Mutating a nanobody against a Bacteroidales fructan hydrolase

The starting design was a nanobody set against a loop-rich patch of a Bacteroidales fructan hydrolase, possibly just one domain of the enzyme. All structures and binding changes here are a computer model's predictions, not laboratory observations.

Target: MEKTSRTYYAWVARDKRGTLRLFDKKPVRFKWFGEWSQCLVNLNPDDFPDVTWEDGPQRVELKMKLINE

Starting nanobody: QVQLQESGGGLVQAGGSLRLSCTASGRTSNINSYGWFRQAPGKEREFVATVAVNRPRTDYADSVKGRFTISRDNAKNTVYLQMNSLKPEDTAVYYCAAEVLVGEDSDDTKDYWGQGTQVTVSS

Predicted starting complex, target first:
Amino acid sequence: MEKTSRTYYAWVARDKRGTLRLFDKKPVRFKWFGEWSQCLVNLNPDDFPDVTWEDGPQRVELKMKLINE
Amino acid sequence: QVQLQESGGGLVQAGGSLRLSCTASGRTSNINSYGWFRQAPGKEREFVATVAVNRPRTDYADSVKGRFTISRDNAKNTVYLQMNSLKPEDTAVYYCAAEVLVGEDSDDTKDYWGQGTQVTVSS
């Protein structure tokens, strides 16, 4: 049984200009800015290429494991 | 429901200044952002400026950057547009808008609009 692996849930959303962002809580649309609320980090825009500005926030899994190998 | 009331429009010479105000009433606690838009006769409504309610973020259309300043007073539910160095091309009806969150844990918003205030810039 692997006790050091953790799964968390998060959100991704894409700005109108194409930036893909990761959020710990469901983000809020600022439509006149073309942006979502403050994120944890920007992702590679080619991650989840089917997620669009119009789609809104999408649920994702974050799997984390301590690196000691 | 949110109601928006603009004021401060009028006739001004080119190079002059005006300050528009817009006061929100009703269920104002979920206002996410304010915006100013304008519409000249025969043209589509265009974005002018926006300000977020809960962070120090503003944005402007390129045509007004450096001349117009949006600001807000959250305690009064009021947004302002300071318009300096006005040009005849700025002549339009100016609309205040509010982007309001429609529900708990929702990314959905609803737009509320004022009735507009006329700004006329003479050469």

Numbering runs sequentially along each chain, not by an antibody scheme. The nanobody's Phe37, Thr50, Ala97 and Glu99 surrounded target Trp32, while Thr50, Ala52, Arg57 and Asp59 of its CDR2 loop covered target Phe33. Asn32 in CDR1 joined Ala52 against target Phe30. CDR3 supplied negative charge, pairing Asp107 with target Lys26 and Arg29, and Asp111 with target Lys31. This design was the first lead, and each mutant was built on and compared with the current lead.

1. Tyr34Arg, Glu104Asp and Asp107Ser left predicted affinity about the same. In CDR3, Ser107 gave up the salt bridges to target Lys26 and Arg29 but hydrogen-bonded to the backbone of target Pro27 and Arg29, possibly an even trade. Position 34 still only grazed target Trp32, and 104 had no steady partner.

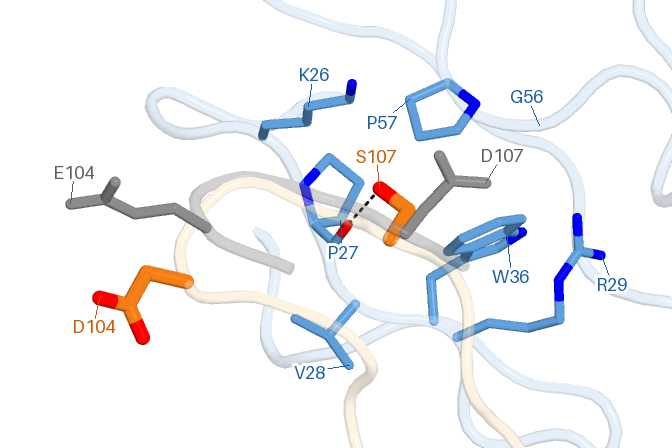
Asp107Ser and Glu104Asp near target Lys26, Pro27 and Arg29, with old side chains gray, new ones orange and target residues blue. Here and below, any dashes link polar atoms that lie close in one sampled model; the text follows the consensus of the predictions, so the two can differ.

2. With Ala97Tyr, Asp107Gly and Thr109Val, predicted affinity fell sharply. No reliable pose emerged, so the cause is uncertain. Tyrosine may have crowded target Trp32 where alanine had fitted, and glycine removed an acidic side chain while making CDR3 more flexible.

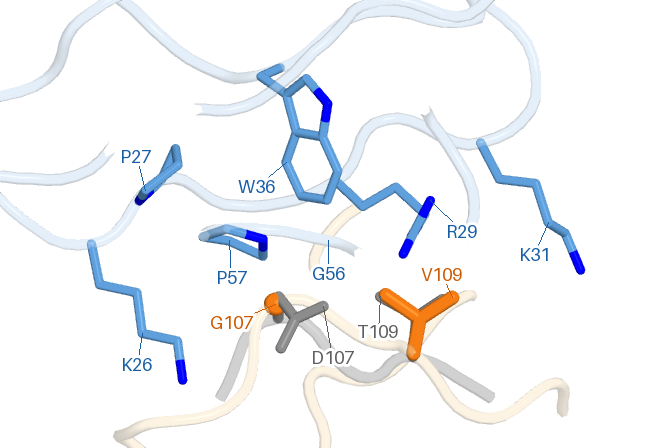
Asp107Gly and Thr109Val with target Lys26, Arg29 and Lys31.

3. Asp105Tyr made no real difference to predicted affinity. Asp105 had hydrogen-bonded to target Lys26 through its own backbone, whereas the tyrosine only brushed that lysine. This CDR3 contact apparently mattered little.

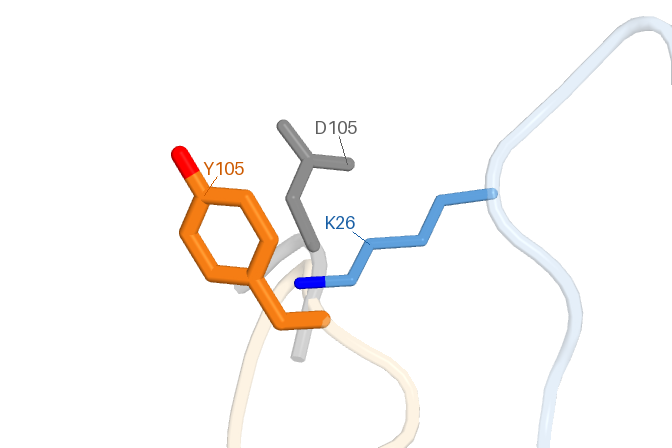
Asp105Tyr beside target Lys26.

4. Predicted affinity held steady with Gly35Glu, Ala97Leu and Leu101Tyr. The binder's new Glu35 and framework Phe47 settled against target Trp32, but Leu97 drew away from it, and Glu99 lost its hydrogen bond to the target Lys31 backbone. Tyr101 rested on target Val28 as leucine had. Gains and losses may have cancelled.

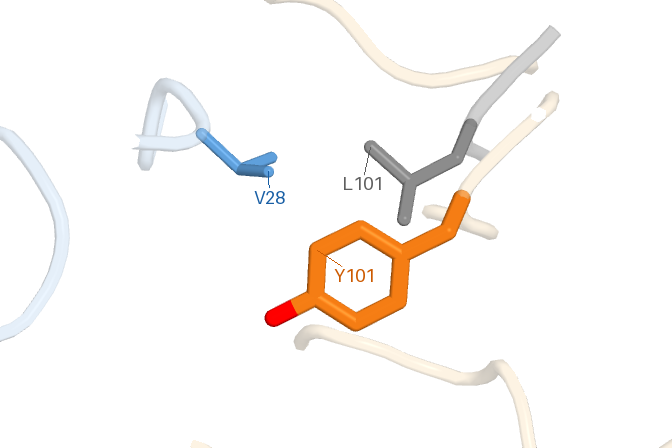
Leu101Tyr beside target Val28.

5. Ser33Ala, Asn54Arg and Arg55Tyr also left predicted affinity level. In CDR2, Tyr55 lay against target Phe30, Ser37 and Gln38, which arginine had only skimmed. Ala33 leaned on target Trp32, and Arg54 found no lasting partner. The added packing brought no evident benefit.

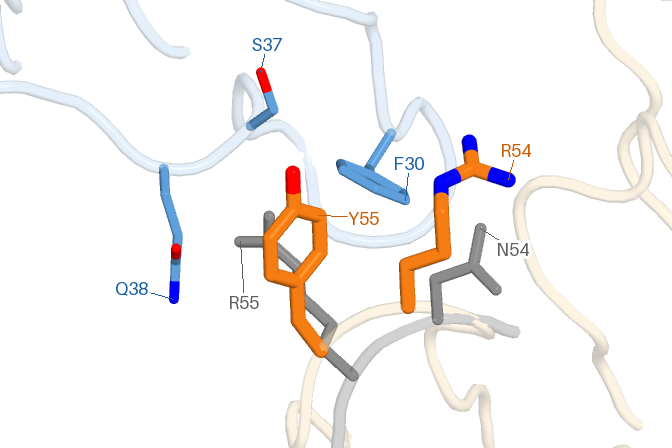
Arg55Tyr and Asn54Arg near target Phe30, Ser37 and Gln38.

6. Predicted affinity fell with Gly35Phe, Thr58Val and Asp107Gly, and the complex could not be modelled with confidence. Gly35 and Thr58 had lightly touched target Trp32 and Phe33, respectively. Both mutants with Gly107 had now lost a dependable pose, though the bulky Phe35 could equally have been responsible here.

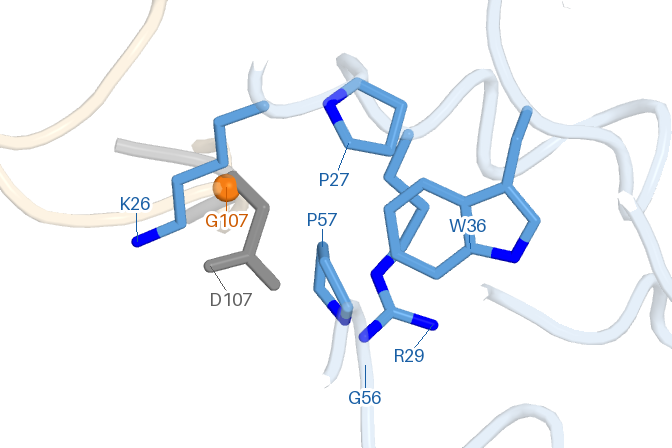
Asp107Gly with target Lys26, Arg29, Trp36 and Pro57.

7. Arg55Glu, Asp107Ser and Lys110Glu raised predicted affinity, and this mutant became the current lead. Glu55 nestled against target Phe30, Ser37 and Gln38 and hydrogen-bonded to the Gln38 backbone, while nearby Arg57 gained a bond to the target Trp36 backbone. Ser107 again engaged the backbone of target Pro27 and Arg29. Glu110 only grazed target Lys31, but replacing two positive charges with negative ones plausibly suited this basic patch. No single mutation can take the credit.

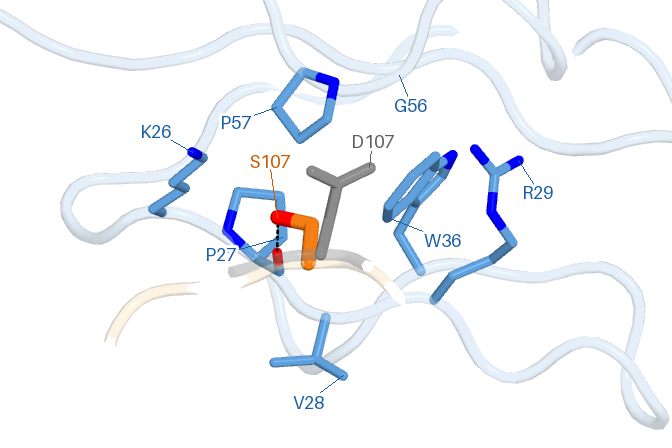
Asp107Ser beside target Lys26, Pro27, Arg29 and Pro57.

8. Gly35Ser alone lowered predicted affinity. This CDR1 position remained at the fringe of target Trp32, but Ala97 lost its packing on that ring and Thr109 lost a hydrogen bond to target Lys31. The effect looks indirect, and size alone cannot explain it, since the larger glutamate was tolerated in mutant 4.

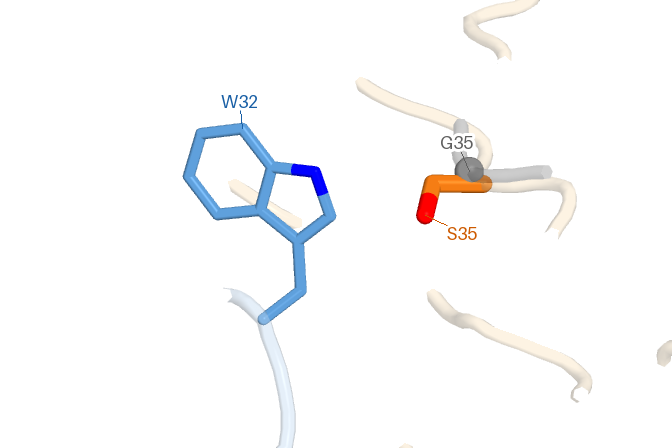
Gly35Ser beside target Trp32.

9. Ser33Lys, Ala52Met and Ala97Leu brought a steep fall in predicted affinity, with no trustworthy pose. All three enlarged small side chains that had sat against target Phe30 or Trp32, so crowding is plausible. Leu97 had been tolerated in mutant 4, which casts suspicion on the other two or the combination.

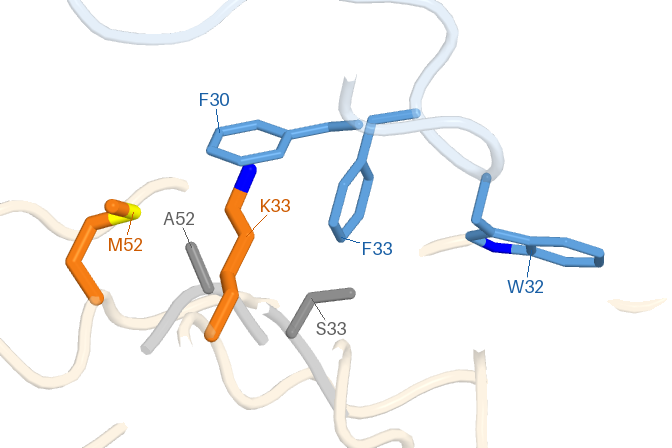
Ser33Lys and Ala52Met with target Phe30, Trp32 and Phe33.

10. Predicted affinity fell with Glu55Gln, Ala97Gln and Glu110Asp. Gln55 kept target Phe30 but let go of Ser37 and Gln38, and the binder's Arg57 lost target Phe30 and the Trp36 backbone. Gln97 slipped from target Trp32, while position 110 stayed marginal. Much of the CDR2 network gained in mutant 7 had come undone, a likely contributor.

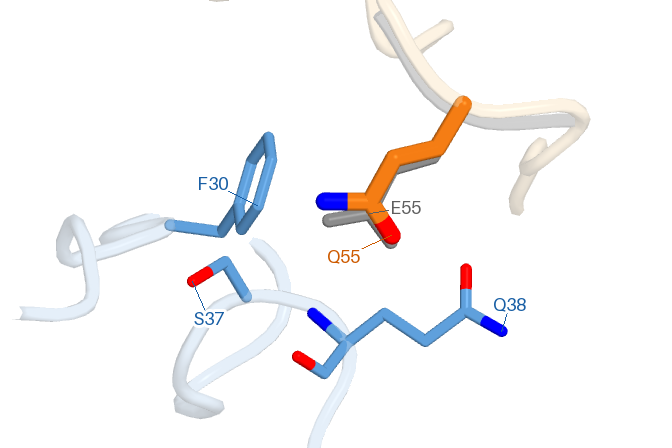
Glu55Gln beside target Phe30, Ser37 and Gln38.

11. Glu99Asp, Leu101Phe and Asp111Asn lowered predicted affinity. The shorter Asp99 exchanged a hydrogen bond to the target Lys31 backbone for a salt bridge with its side chain, while Asn111 reduced its own salt bridge there to a hydrogen bond. Phe101 stayed on target Val28. The rearrangement around the lysine may have been a poor trade.

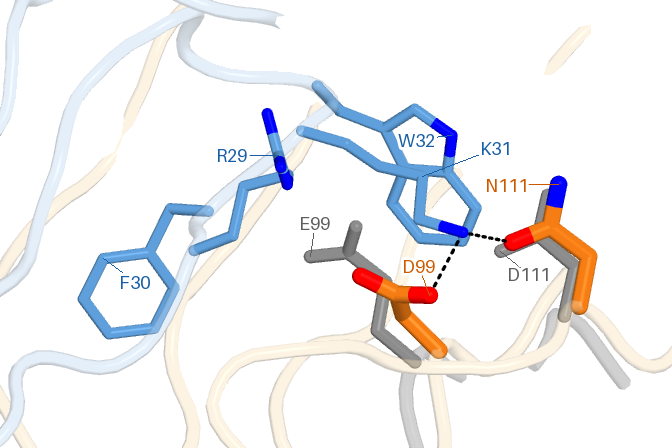
Glu99Asp and Asp111Asn near target Lys31 and Trp32.

12. With Asp108Glu alone, predicted affinity rose, making this the current lead. Aspartate had hardly reached target Arg29, but glutamate, longer by one methylene, formed a salt bridge with it. The extra reach probably explains the gain, giving that arginine the acidic partner it had lost with Asp107Ser.

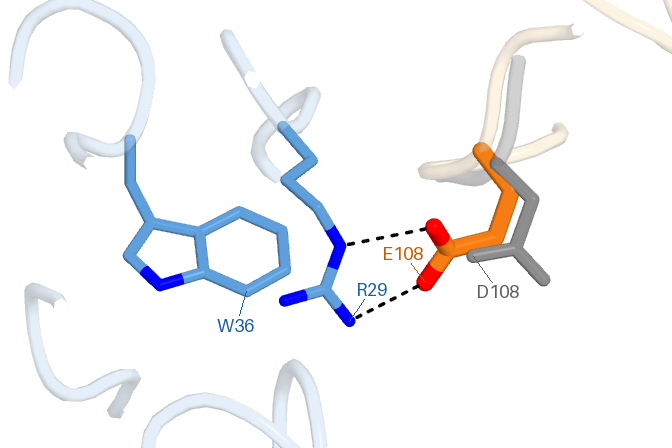
Asp108Glu near target Arg29 and Trp36.

13. Asn32Lys, Tyr34Arg and Asp111Thr left predicted affinity essentially unchanged. Lys32 shifted from target Phe30 to Val28, and Arg34 stayed peripheral. Thr111 dropped the salt bridge to target Lys31, but Glu99 took it over at the cost of its backbone bond, which may have cushioned the loss.

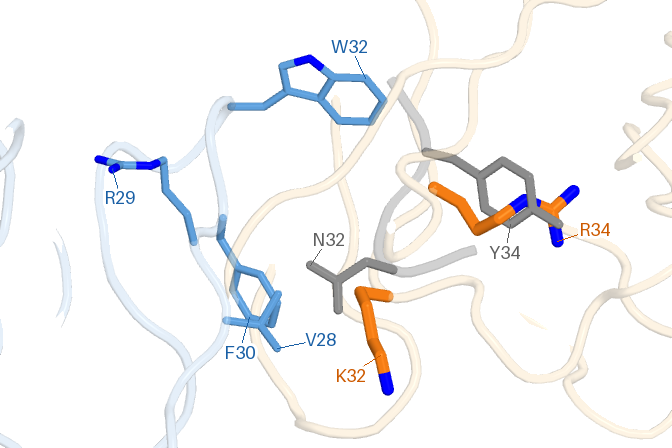
Asn32Lys and Tyr34Arg near target Val28, Phe30 and Trp32.

14. Predicted affinity fell a long way with Gly35Asn, Ser107Ile and Glu108Met. Ile107 added packing on target Trp36 and Gly56 but had no hydroxyl for the target Pro27 backbone, and Met108 abandoned the salt bridge to target Arg29. Asn35 pressed on target Trp32 as the binder's Thr50 came off it. Hydrophobic contact seemed a poor substitute for the polar pairings.

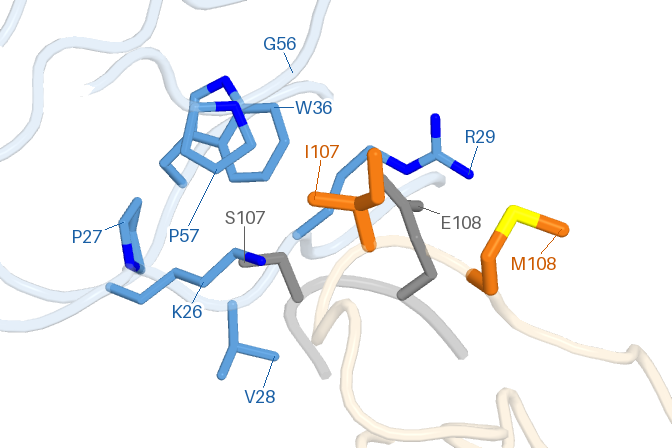
Ser107Ile and Glu108Met near target Pro27, Arg29 and Trp36.

15. Ala98Ser, Leu101Phe and Thr109Val cut predicted affinity sharply. Val109 replaced hydrogen bonding to target Lys31 with packing, and Ser107 lost its bond to target Pro27. Ser98 remained at the edge of target Trp32, and Phe101 on target Val28. These modest changes do not readily explain so large a fall.

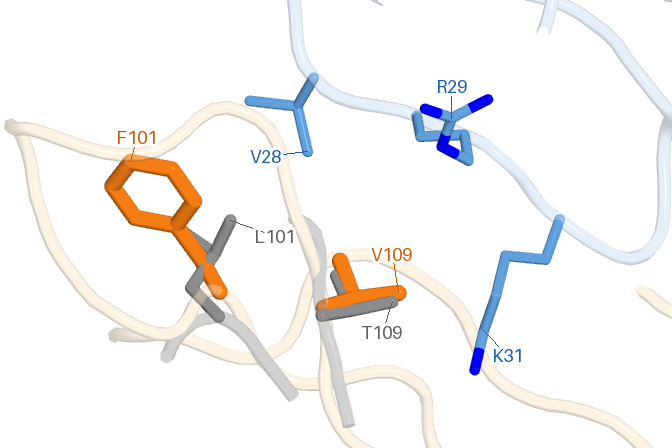
Thr109Val and Leu101Phe near target Val28, Arg29 and Lys31.

16. Thr50Ser, Ser107Arg and Thr109Asp produced a large fall in predicted affinity. Ser50, lacking threonine's methyl, lost target Trp32. The long Arg107 left target Pro27 for the backbone of target Glu54 and Asp55. Asp109 formed salt bridges with target Arg29 and Lys31, but Glu108 lost its own. The new polar contacts apparently could not offset those displaced.

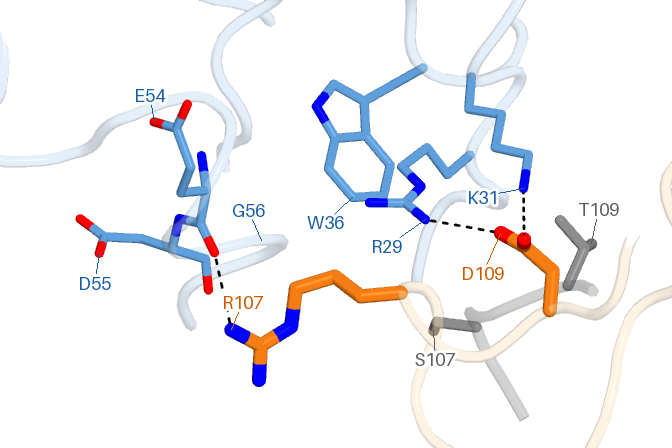
Ser107Arg and Thr109Asp near target Arg29, Lys31, Glu54 and Asp55, with the old binder laid onto the new pose.

17. Predicted affinity rose with Asn32Lys, Glu104Asp and Thr109Val, and the mutant became the current lead. Lys32 moved onto target Val28, Val109 lay against target Lys31, and Asp104 remained unengaged. Glu99 gained packing on target Phe30 and a hydrogen bond to the target Trp32 backbone, which may have helped. Each mutation had appeared before in a neutral or losing mutant, so context seems to matter.

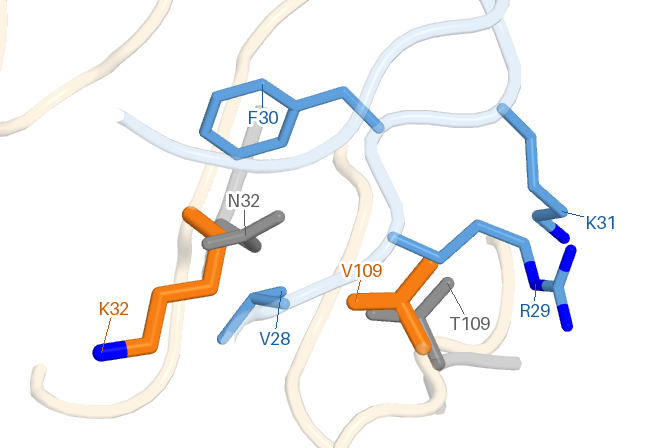
Thr109Val and Asn32Lys near target Val28, Phe30 and Lys31.

18. Ala52Gly lowered predicted affinity. Alanine had packed against target Phe30 and Phe33, whereas glycine merely brushed Phe33. The binder's Arg57 also lost target Phe30, and its Lys32 swung there from target Val28. The methyl group probably filled a small space between the rings.

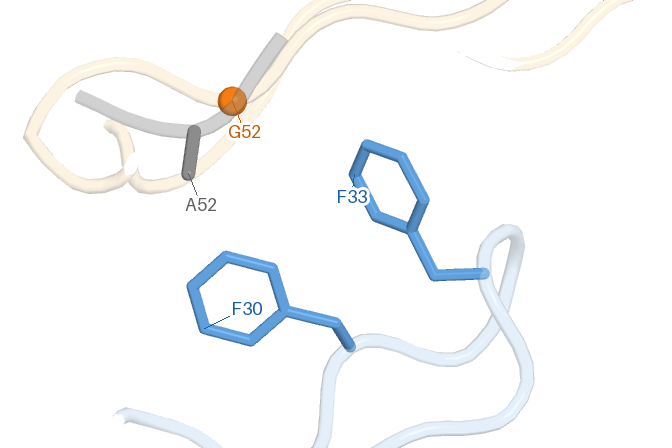
Ala52Gly beside target Phe30 and Phe33.

19. With Gly35Met, Asp59Ile and Asp111Val, predicted affinity fell steeply. Ile59 kept target Phe33 and Met35 only skimmed target Trp32, but Val111 lost both that tryptophan and the salt bridge to target Lys31. Ala97 also left target Trp32, while Glu55 and Arg57 left target Phe30. Weaker packing on these rings probably compounded the lost charge pair.

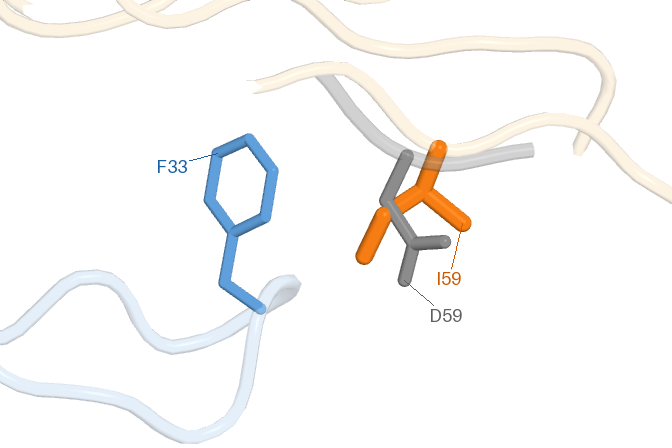
Asp59Ile beside target Phe33.

Mutant 17 was the best design overall, carrying Asn32Lys, Arg55Glu, Glu104Asp, Asp107Ser, Asp108Glu, Thr109Val and Lys110Glu. Its predicted affinity was far above the starting design's, although the modelled interface was only moderately confident.

Final nanobody: QVQLQESGGGLVQAGGSLRLSCTASGRTSNIKSYGWFRQAPGKEREFVATVAVNEPRTDYADSVKGRFTISRDNAKNTVYLQMNSLKPEDTAVYYCAAEVLVGDDSSEVEDYWGQGTQVTVSS

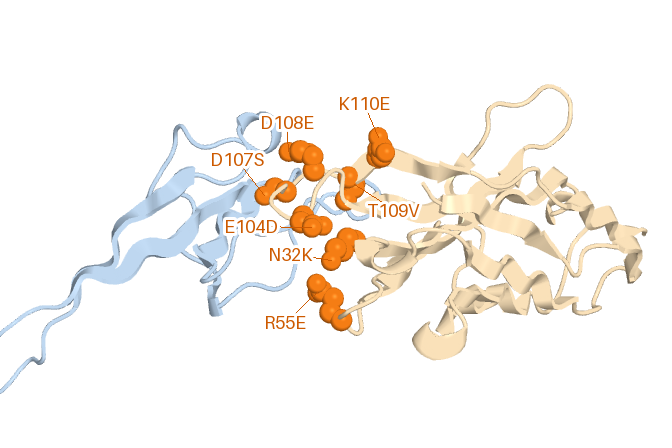
The final complex, with the target pale blue, the binder pale orange and side chains that differ from the start as orange spheres.

The predictions favor a binder that fits closely around target Phe30, Trp32 and Phe33. That means compact side chains at Thr50, Ala52 and Ala97, supported by Phe37, Arg57 and Asp59, with glycine kept at binder position 35. Target Arg29 and Lys31 are best met by acids with enough reach, Glu108 and Asp111. The target's exposed backbone suits hydrogen-bonding partners: Glu55 for target Gln38, Arg57 for target Trp36, Glu99 for target Lys31 and Trp32, and a small polar Ser107 for target Pro27 and Arg29. At the rim, Lys32 and Leu101 cover target Val28, and Val109 rests on target Lys31.

The predictions argue against removing the Ala52 methyl or putting serine at binder position 35. More tentatively, since these mutations came in groups, they disfavor added bulk at binder positions 52 and 97, glycine or large residues at 107, and hydrophobic replacements for the acids at 108 and 111.